# Mutations at an antibody interface with a DUF1918 protein

An aspartate on a short loop between two strands reaches into the antibody and meets both of its chains. It belongs to the target, a DUF1918 domain-containing protein from Bradyrhizobium. All structures and binding effects described here are computed rather than measured.

Target sequence: MTKYSPNEKVIVRYIDNARYPARIVRLEPRAADHHPDDGDSYLVRWDPRDPNIPETYVAHEENIQRYK

Starting antibody Fv: VH: QVQLQQSGAELVRPGVSVRISCKGSGYTFTEYYIHWVKQSHAKSLEWIGVIDPESGVARFNQKFTGKATMTVDKSSSTAYMELARLTSEDSAIYYCARSTEGRMDYWGQGTSVTVSS VL: DIVMTQSHKFMSTSVGDRVSITCKASQDLLHYLAWYQQKPGQSPKLLIYWISRRHTGVPDRFTGSGSGTDYTLTISSVQAEDLALYYCQQSLGSPTTFGGGTKLEIK

Computed backbone of the complex, before any changes:
């Protein structure tokens, strides 16, 4: 059972540590070279969309936070 | 072995632009972000920004918006930063560093930029 | 911006001593705190991430601790090669910011 479910609303820390709303798309398989302390990764889709950045982003789970 | 190799020292006049390169080797270049960090003569460290080599998207410290731009050439595993319209305040050592999850685990050797009249 | 303060710019110690370098943040960092070592003539090197996790290859004499706004890097038995600048860094907010650095000198 994964920590996040598809379409779940989340807040995601992007590459600059700024936080943006998104939705979970799916669990993303870990690359073989990832550090053991890195948890699962998820493909997220930004919601609302910013047309100047890619539609989706692969986020590590500790950069993901549920809405309250 | 992970290595980030930066281009050589730059001595330039005020008003000129400079481009610094950072070539990654020993890892899958597109799986890690590349940060750029300025180290002043007083040894303070300032984050300039970060680029995702896979998408080419860069994000900047607001202080460096309009000063720095960043690009990547995936085929050569090389990141670039350009510093525009240099002044003496831009004289510093500039580092690239790769990261995962906000930690900069490997750094380039640094590129000294000296701006003199 | 989250301000990172290292109150001691210089610290002097002897081989074999225990030394603690402190870092104070302007807000709770949760676990988003790292330490870097910069030896003379070298680039910075990651020592500690997530407050207390040692990066690969870092000797166990380096330990990180703290919570909230107060963080400490401790060297349990200083060696000559530990002469360096030490920086804390927060990665909670944007921009990521560094402390001003603490230079550890060996008497």
């Amino acid at each position: 059972m994964t920590k996040y479910s598809p379409n779940e609303k989340v807040i995601v820390r992007y590459i600059d540590n700024a936080r943006y709303p998104a939705r979970i798309v799916r669990l993303e398989p870990r690359a073989a070279d990832h550090h053991p302390d890195d948890g699962d990764s998820y493909l997220v889709r930004w919601d609302p969309r910013d047309p100047n950045i890619p539609e989706t982003y692969v986020a590590h789970e500790e950069n993901i936070q549920r809405y309250k | 072995q992970v290595q980030l190799q930066q281009s050589g020292a730059e001595l330039v006049r005020p008003g000129v632009s400079v481009r610094i390169s950072c070539k990654g080797s020993g890892y899958t270049f597109t799986e890690y972000y590349i940060h750029w960090v300025k180290q002043s003569h007083a040894k303070s460290l300032e984050w300039i920004g970060v680029i995702d080599p896979e998408s080419g998207v860069a994000r900047f410290n607001q202080k460096f918006t309009g000063k720095a731009t960043m690009t990547v050439d995936k085929s050569s595993s090389t990141a670039y930063m350009e510093l525009a319209r240099l002044t003496s305040e831009d004289s510093a050592i500039y580092y690239c560093a790769r990261s995962t999850e906000g930690r900069m685990d490997y750094w380039g050797q640094g590129t000294s930029v000296t701006v003199s009249s | 911006d989250i301000v990172m303060t290292q109150s001691h710019k210089f610290m002097s110690t002897s081989v074999g001593d225990r030394v603690s370098i402190t870092c104070k943040a302007s807000q709770d960092l949760l676990h988003y705190l790292a330490w870097y070592q910069q030896k003379p003539g070298q680039s910075p090197k990651l020592l500690i991430y997530w407050i207390s996790r040692r990066h690969t290859g870092v000797p166990d004499r380096f330990t990180g601790s703290g919570s909230g706004t107060d963080y400490t890097l401790t060297i349990s038995s200083v060696q000559a090669e530990d002469l360096a600048l030490y920086y804390c860094q927060q990665s909670l907010g944007s921009p990521t910011t560094f402390g001003g650095g603490t230079k550890l000198e060996i008497k």

Antibody residues are marked HC (heavy chain) or LC (light chain) and numbered sequentially along each chain; unmarked residues are the target's. Each variant is compared with its parent, the best design so far.

## 1. LC Arg53Tyr/Ser91Gly

LC Arg53Tyr/Ser91Gly is likely a setback. The tyrosine only grazes target Asp37, where arginine forms a salt bridge, while LC Gly91 keeps the backbone hydrogen bonds to Arg13 and Asn17. The lost charge pair is a plausible cause, although neither mutation is tested alone.

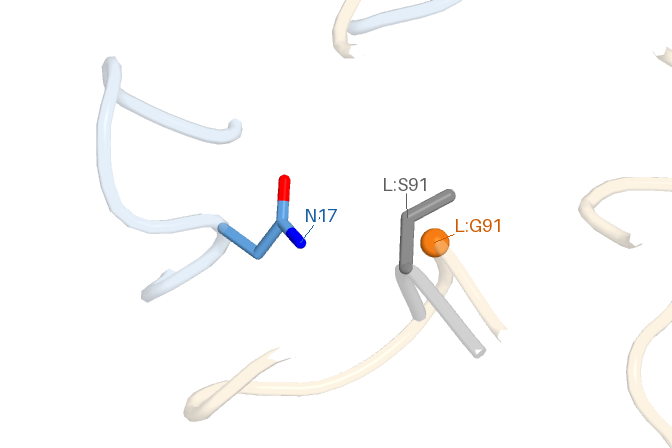
LC Ser91Gly beside target Asn17, with the old side chain gray, the new orange and target residues blue. Only one of the repeated predictions is pictured each time, with dashes for its possible hydrogen bonds; the text counts only contacts that most of the models share.

## 2. LC Gly93Phe

With LC Gly93Phe, predicted affinity worsens sharply. The parent's CDR-L3 glycine hydrogen-bonds through its backbone to target Asn17. The variant cannot be placed reliably, so crowding by the ring is only an inference.

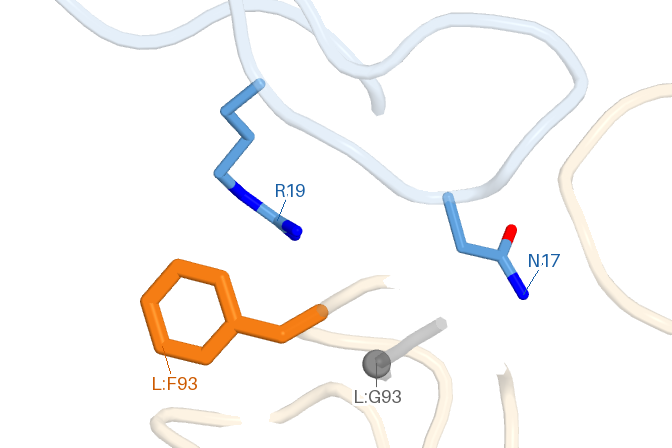
LC Gly93Phe with target Asn17 and Arg19.

## 3. HC Tyr33Arg/LC Gly93Trp

HC Tyr33Arg/LC Gly93Trp greatly weakens modelled affinity. It removes a CDR-H1 ring that lies against target Ile15 and Tyr57 and hydrogen-bonds to the latter, and it again enlarges the CDR-L3 glycine. No dependable complex emerges, and either change could be responsible.

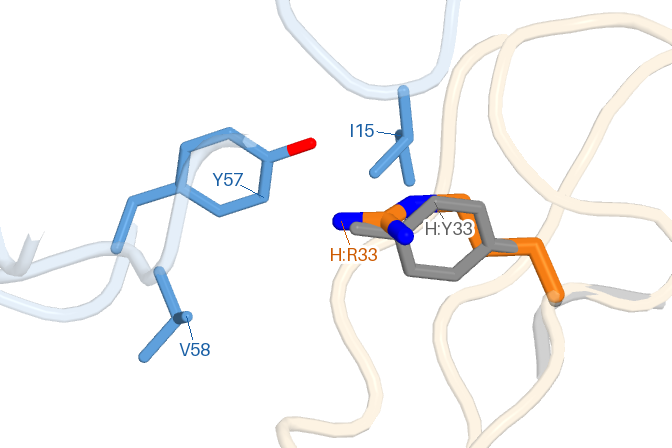
HC Tyr33Arg, laid onto the parent's pose, with target Ile15, Tyr57 and Val58.

## 4. HC Glu31Leu

For binding, HC Glu31Leu is predicted to be beneficial. The CDR-H1 glutamate sits near the like charge of target Asp33. Leucine instead rests against Ala31 and makes a backbone hydrogen bond to His34, while HC Glu101 gains one to Arg13. Relief of repulsion probably contributes, and this variant becomes the parent.

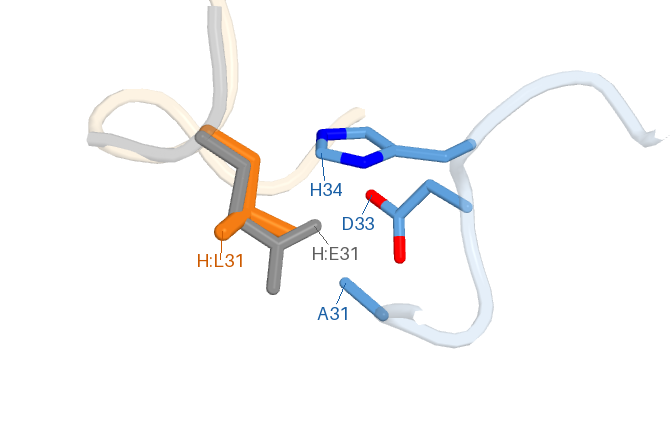
HC Glu31Leu with target Ala31, Asp33 and His34.

## 5. HC Tyr32Asp

HC Tyr32Asp is likely a step backward. A hydrogen bond to the backbone of target Asp33 gives way to a carboxylate near that acid, apparently reintroducing repulsion in CDR-H1. LC Tyr49 also loses its hydrogen bonds to His35 and Asp37.

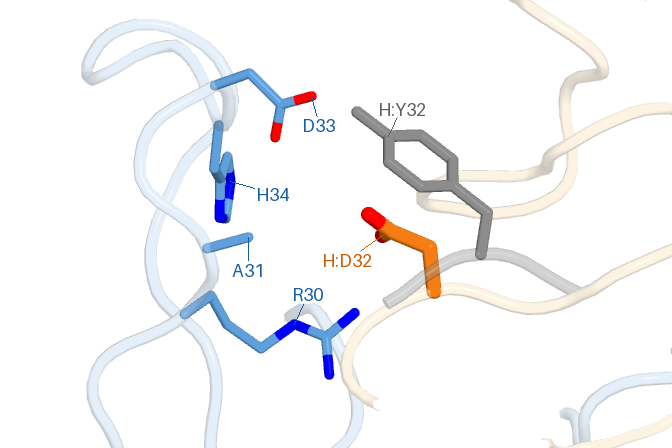
HC Tyr32Asp with target Arg30, Ala31, Asp33 and His34.

## 6. HC Val50Lys

With HC Val50Lys, computed affinity falls steeply. The CDR-H2 valine fits against target Ile15 and Asp16. Lysine might seem a partner for the aspartate, but the variant yields no trustworthy arrangement; there may be too little room for a long, charged side chain.

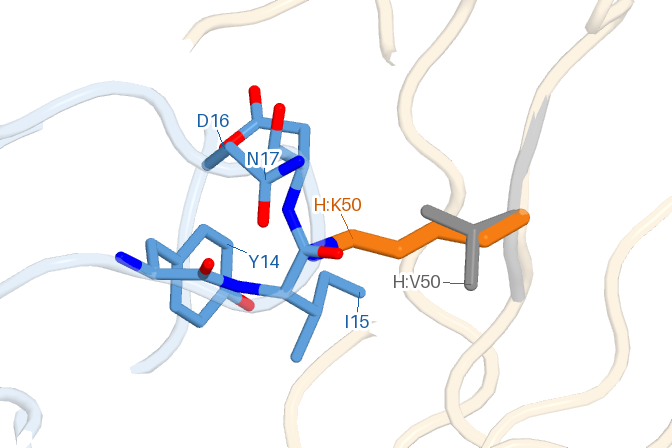
HC Val50Lys, laid onto the parent's pose, with target Tyr14, Ile15, Asp16 and Asn17.

## 7. LC Ser91Thr

LC Ser91Thr leaves predicted affinity about as it is. Its hydrogen bonds to target Arg13 and Asn17 come from the CDR-L3 backbone and survive the added methyl group. Some hydrogen bonds elsewhere disappear without evident cost, and the parent is retained.

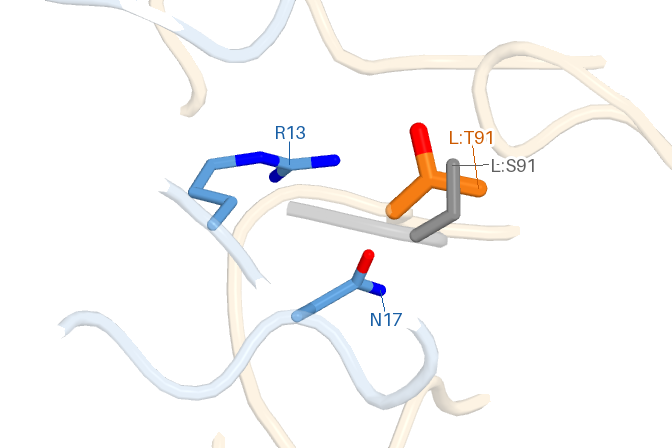
LC Ser91Thr with target Arg13 and Asn17.

## 8. LC Tyr49Gln/Thr96Ile

For binding, LC Tyr49Gln/Thr96Ile is expected to be very harmful. The framework tyrosine hydrogen-bonds to target His35 and Asp37, whereas glutamine finds no lasting partner. LC residue 96, in CDR-L3, merely brushes Asn17 in either form. The salt bridge from HC Arg103 to Asp38 also breaks. These losses point toward the tyrosine without isolating it.

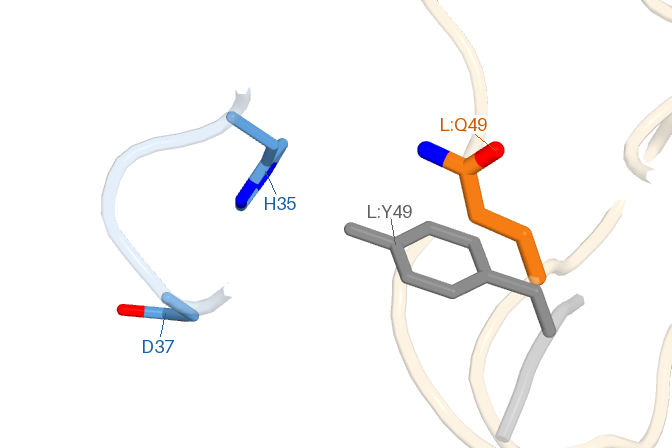
LC Tyr49Gln with target His35 and Asp37.

## 9. LC Gly93Tyr

LC Gly93Tyr is likely a major setback. The ring reaches target Arg19, but the backbone hydrogen bond to Asn17 is lost. Every variant with an aromatic residue here fares badly, suggesting that the loop needs glycine's small size or flexibility.

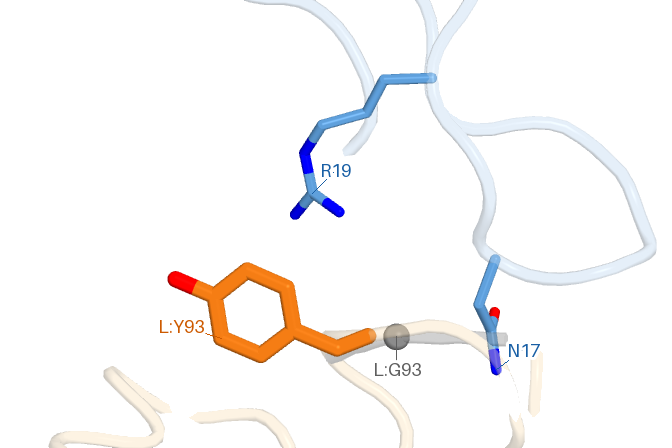
LC Gly93Tyr with target Asn17 and Arg19.

## 10. HC Leu31Gln

With HC Leu31Gln, modelled affinity is roughly maintained. Glutamine only skims target Ala31 and Asp33, giving up leucine's packing and its backbone bond to His34. The earlier gain therefore seems to come mainly from removing the negative charge. Leucine stays in the parent.

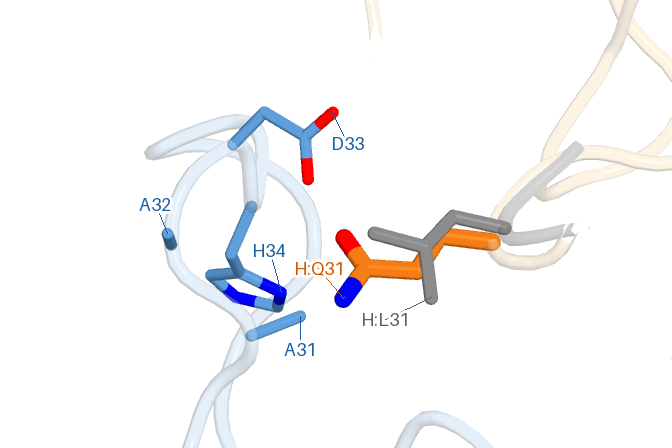
HC Leu31Gln with target Ala31, Ala32, Asp33 and His34.

## 11. HC Ser55Gly/LC Ser94Thr

HC Ser55Gly/LC Ser94Thr weakens predicted affinity. In CDR-H2, glycine gives up a marginal contact with target Pro54. In CDR-L3, threonine keeps the hydrogen bond to the Asp16 backbone but no longer nestles against Asn17 and Ala18. HC Glu101 also loses its bonds to Arg13 and His60. The two mutations' effects cannot be separated.

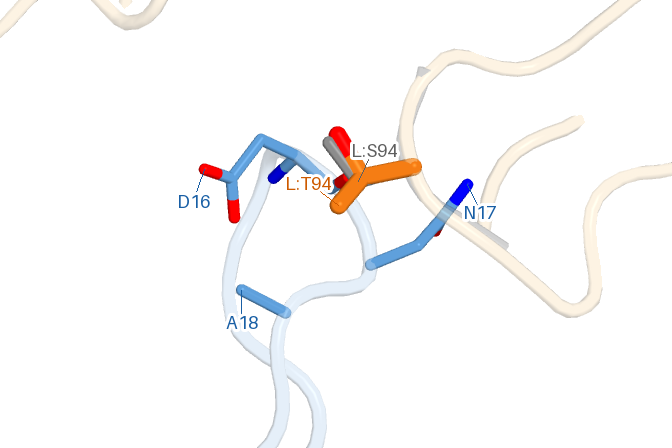
LC Ser94Thr with target Asp16, Asn17 and Ala18.

## 12. HC Glu101Asn

For binding, HC Glu101Asn is computed to be beneficial. The CDR-H3 glutamate hydrogen-bonds to target His60 and Asn63, but lies close to the acids Asp38 and Glu62. Asparagine keeps the Asn63 bond, sits against His60 and Glu62, and hydrogen-bonds to Asp38. Its neutral amide appears to turn a repulsive neighbour into a partner, and the mutation is carried forward.

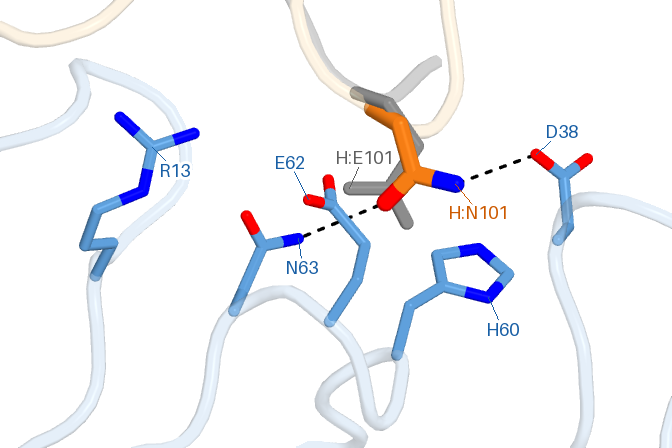
HC Glu101Asn with target Arg13, Asp38, His60, Glu62 and Asn63.

## 13. LC Trp50Asn

LC Trp50Asn is likely a loss. The broad CDR-L2 indole lies across target Asp37 and Glu62, while asparagine, presumably too small, holds neither. LC Tyr32 also loses its hydrogen bond to the Glu62 backbone.

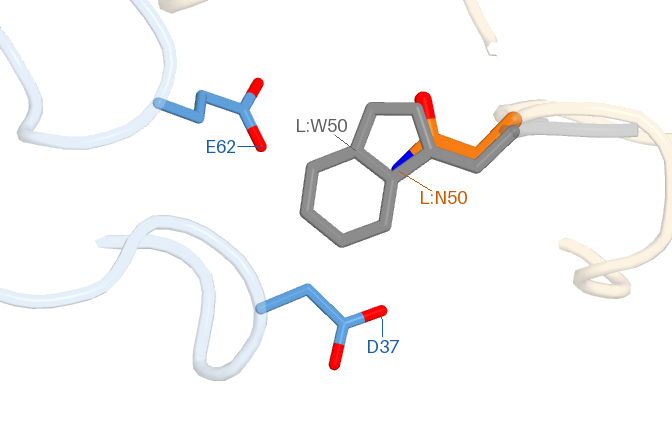
LC Trp50Asn with target Asp37 and Glu62.

## 14. HC Arg103Lys

With HC Arg103Lys, expected affinity worsens. Either CDR-H3 residue forms a salt bridge with target Asp38, so that contact does not explain the difference. The shape of the guanidinium group may matter, as may the loss of the bond between LC Tyr32 and the Glu62 backbone.

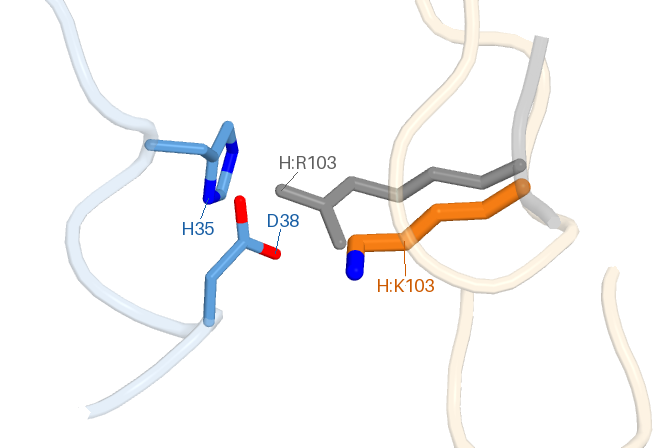
HC Arg103Lys with target His35 and Asp38.

## 15. HC Asn101His

HC Asn101His severely weakens computed affinity. Histidine bonds to and leans on target Asn63, but forfeits the Asp38 hydrogen bond and the packing against His60 and Glu62. A new bond from LC Trp50 to Glu62 does not compensate. Size and geometry thus seem to matter here as well as charge.

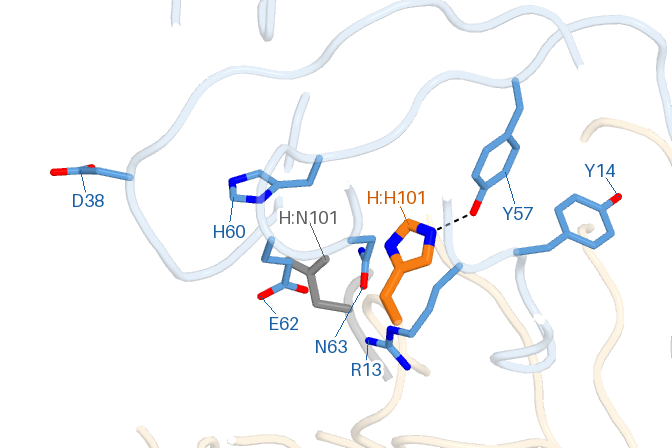
HC Asn101His with target residues including Asp38, His60, Glu62 and Asn63.

## 16. HC Gly102Asn/LC Leu92Gly

For binding, HC Gly102Asn/LC Leu92Gly is predicted to be beneficial. The CDR-H3 asparagine hydrogen-bonds to target Asn63 where glycine has no stable contact, and LC Gly92 preserves the backbone bond to Arg13. HC Tyr32 gains a bond to Asp33 and LC Trp50 reaches Asp38, although LC Gly93 releases Asn17. Neither mutation can be credited alone, and both enter the parent.

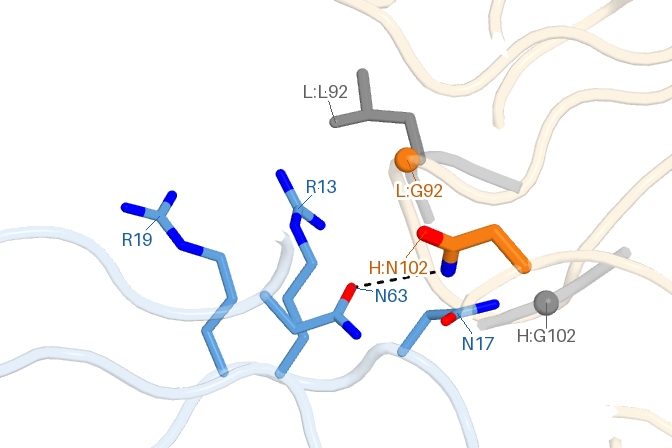
LC Leu92Gly and HC Gly102Asn with target Arg13, Asn17, Arg19 and Asn63.

## 17. HC Ser55Met/Val57Leu

HC Ser55Met/Val57Leu is likely a setback. Both larger CDR-H2 side chains press against target Pro54, and leucine also meets Tyr14. However, HC Arg59 loses contact with Ile53, and LC Trp50 with Asp38. The added bulk may disturb the fit elsewhere, and the parent stands.

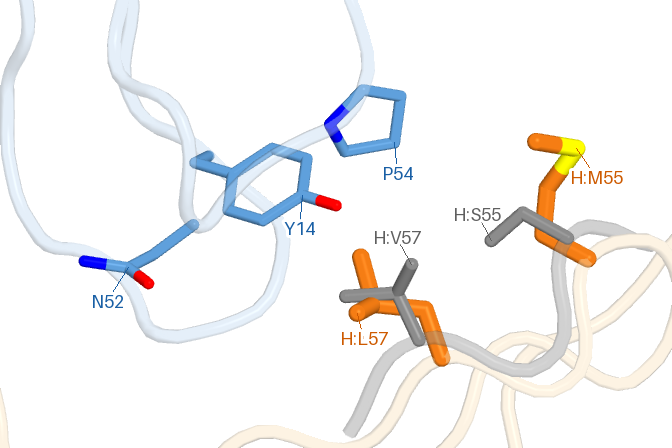
HC Ser55Met/Val57Leu with target Tyr14, Asn52 and Pro54.

## The resulting design and the target's preferences

The best design is variant 16, which combines HC Glu31Leu/Glu101Asn/Gly102Asn with LC Leu92Gly. It is predicted to bind far better than the starting design, and its interface is modelled with confidence.

Final sequence: VH: QVQLQQSGAELVRPGVSVRISCKGSGYTFTLYYIHWVKQSHAKSLEWIGVIDPESGVARFNQKFTGKATMTVDKSSSTAYMELARLTSEDSAIYYCARSTNNRMDYWGQGTSVTVSS VL: DIVMTQSHKFMSTSVGDRVSITCKASQDLLHYLAWYQQKPGQSPKLLIYWISRRHTGVPDRFTGSGSGTDYTLTISSVQAEDLALYYCQQSGGSPTTFGGGTKLEIK

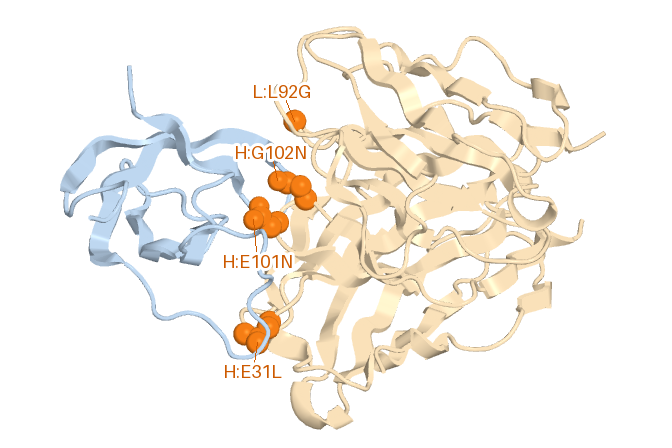
The whole final complex, with the target pale blue, the antibody pale orange and side chains that differ from the start as orange spheres.

Around target Ile15 and Asp16, the predictions favor keeping the original close fit: an aromatic ring at HC Tyr33, a compact hydrophobic residue at HC Val50, packing from HC Trp47 and a salt bridge from HC Arg59. CDR-L3 engages Arg13 and Asn17 through its backbone, and small residues are favored from LC Ser91 to LC Ser94, above all at LC Gly93.

Along the acidic surface of Asp33, Asp37, Asp38 and Glu62, the predictions favor an uncharged residue at HC position 31 and a small amide at HC position 101, with HC Asn102 supported only as part of a pair. HC Arg103 and LC Arg53 supply the countercharges, while HC Tyr32, LC Tyr32, LC Tyr49 and LC Trp50 provide hydrogen bonds and aromatic packing.

The predictions disfavor carboxylates near Asp33, Asp38 or Glu62, aromatic rings at LC position 93, histidine at HC position 101, lysine at HC positions 50 and 103, and added bulk at HC positions 55 and 57 together.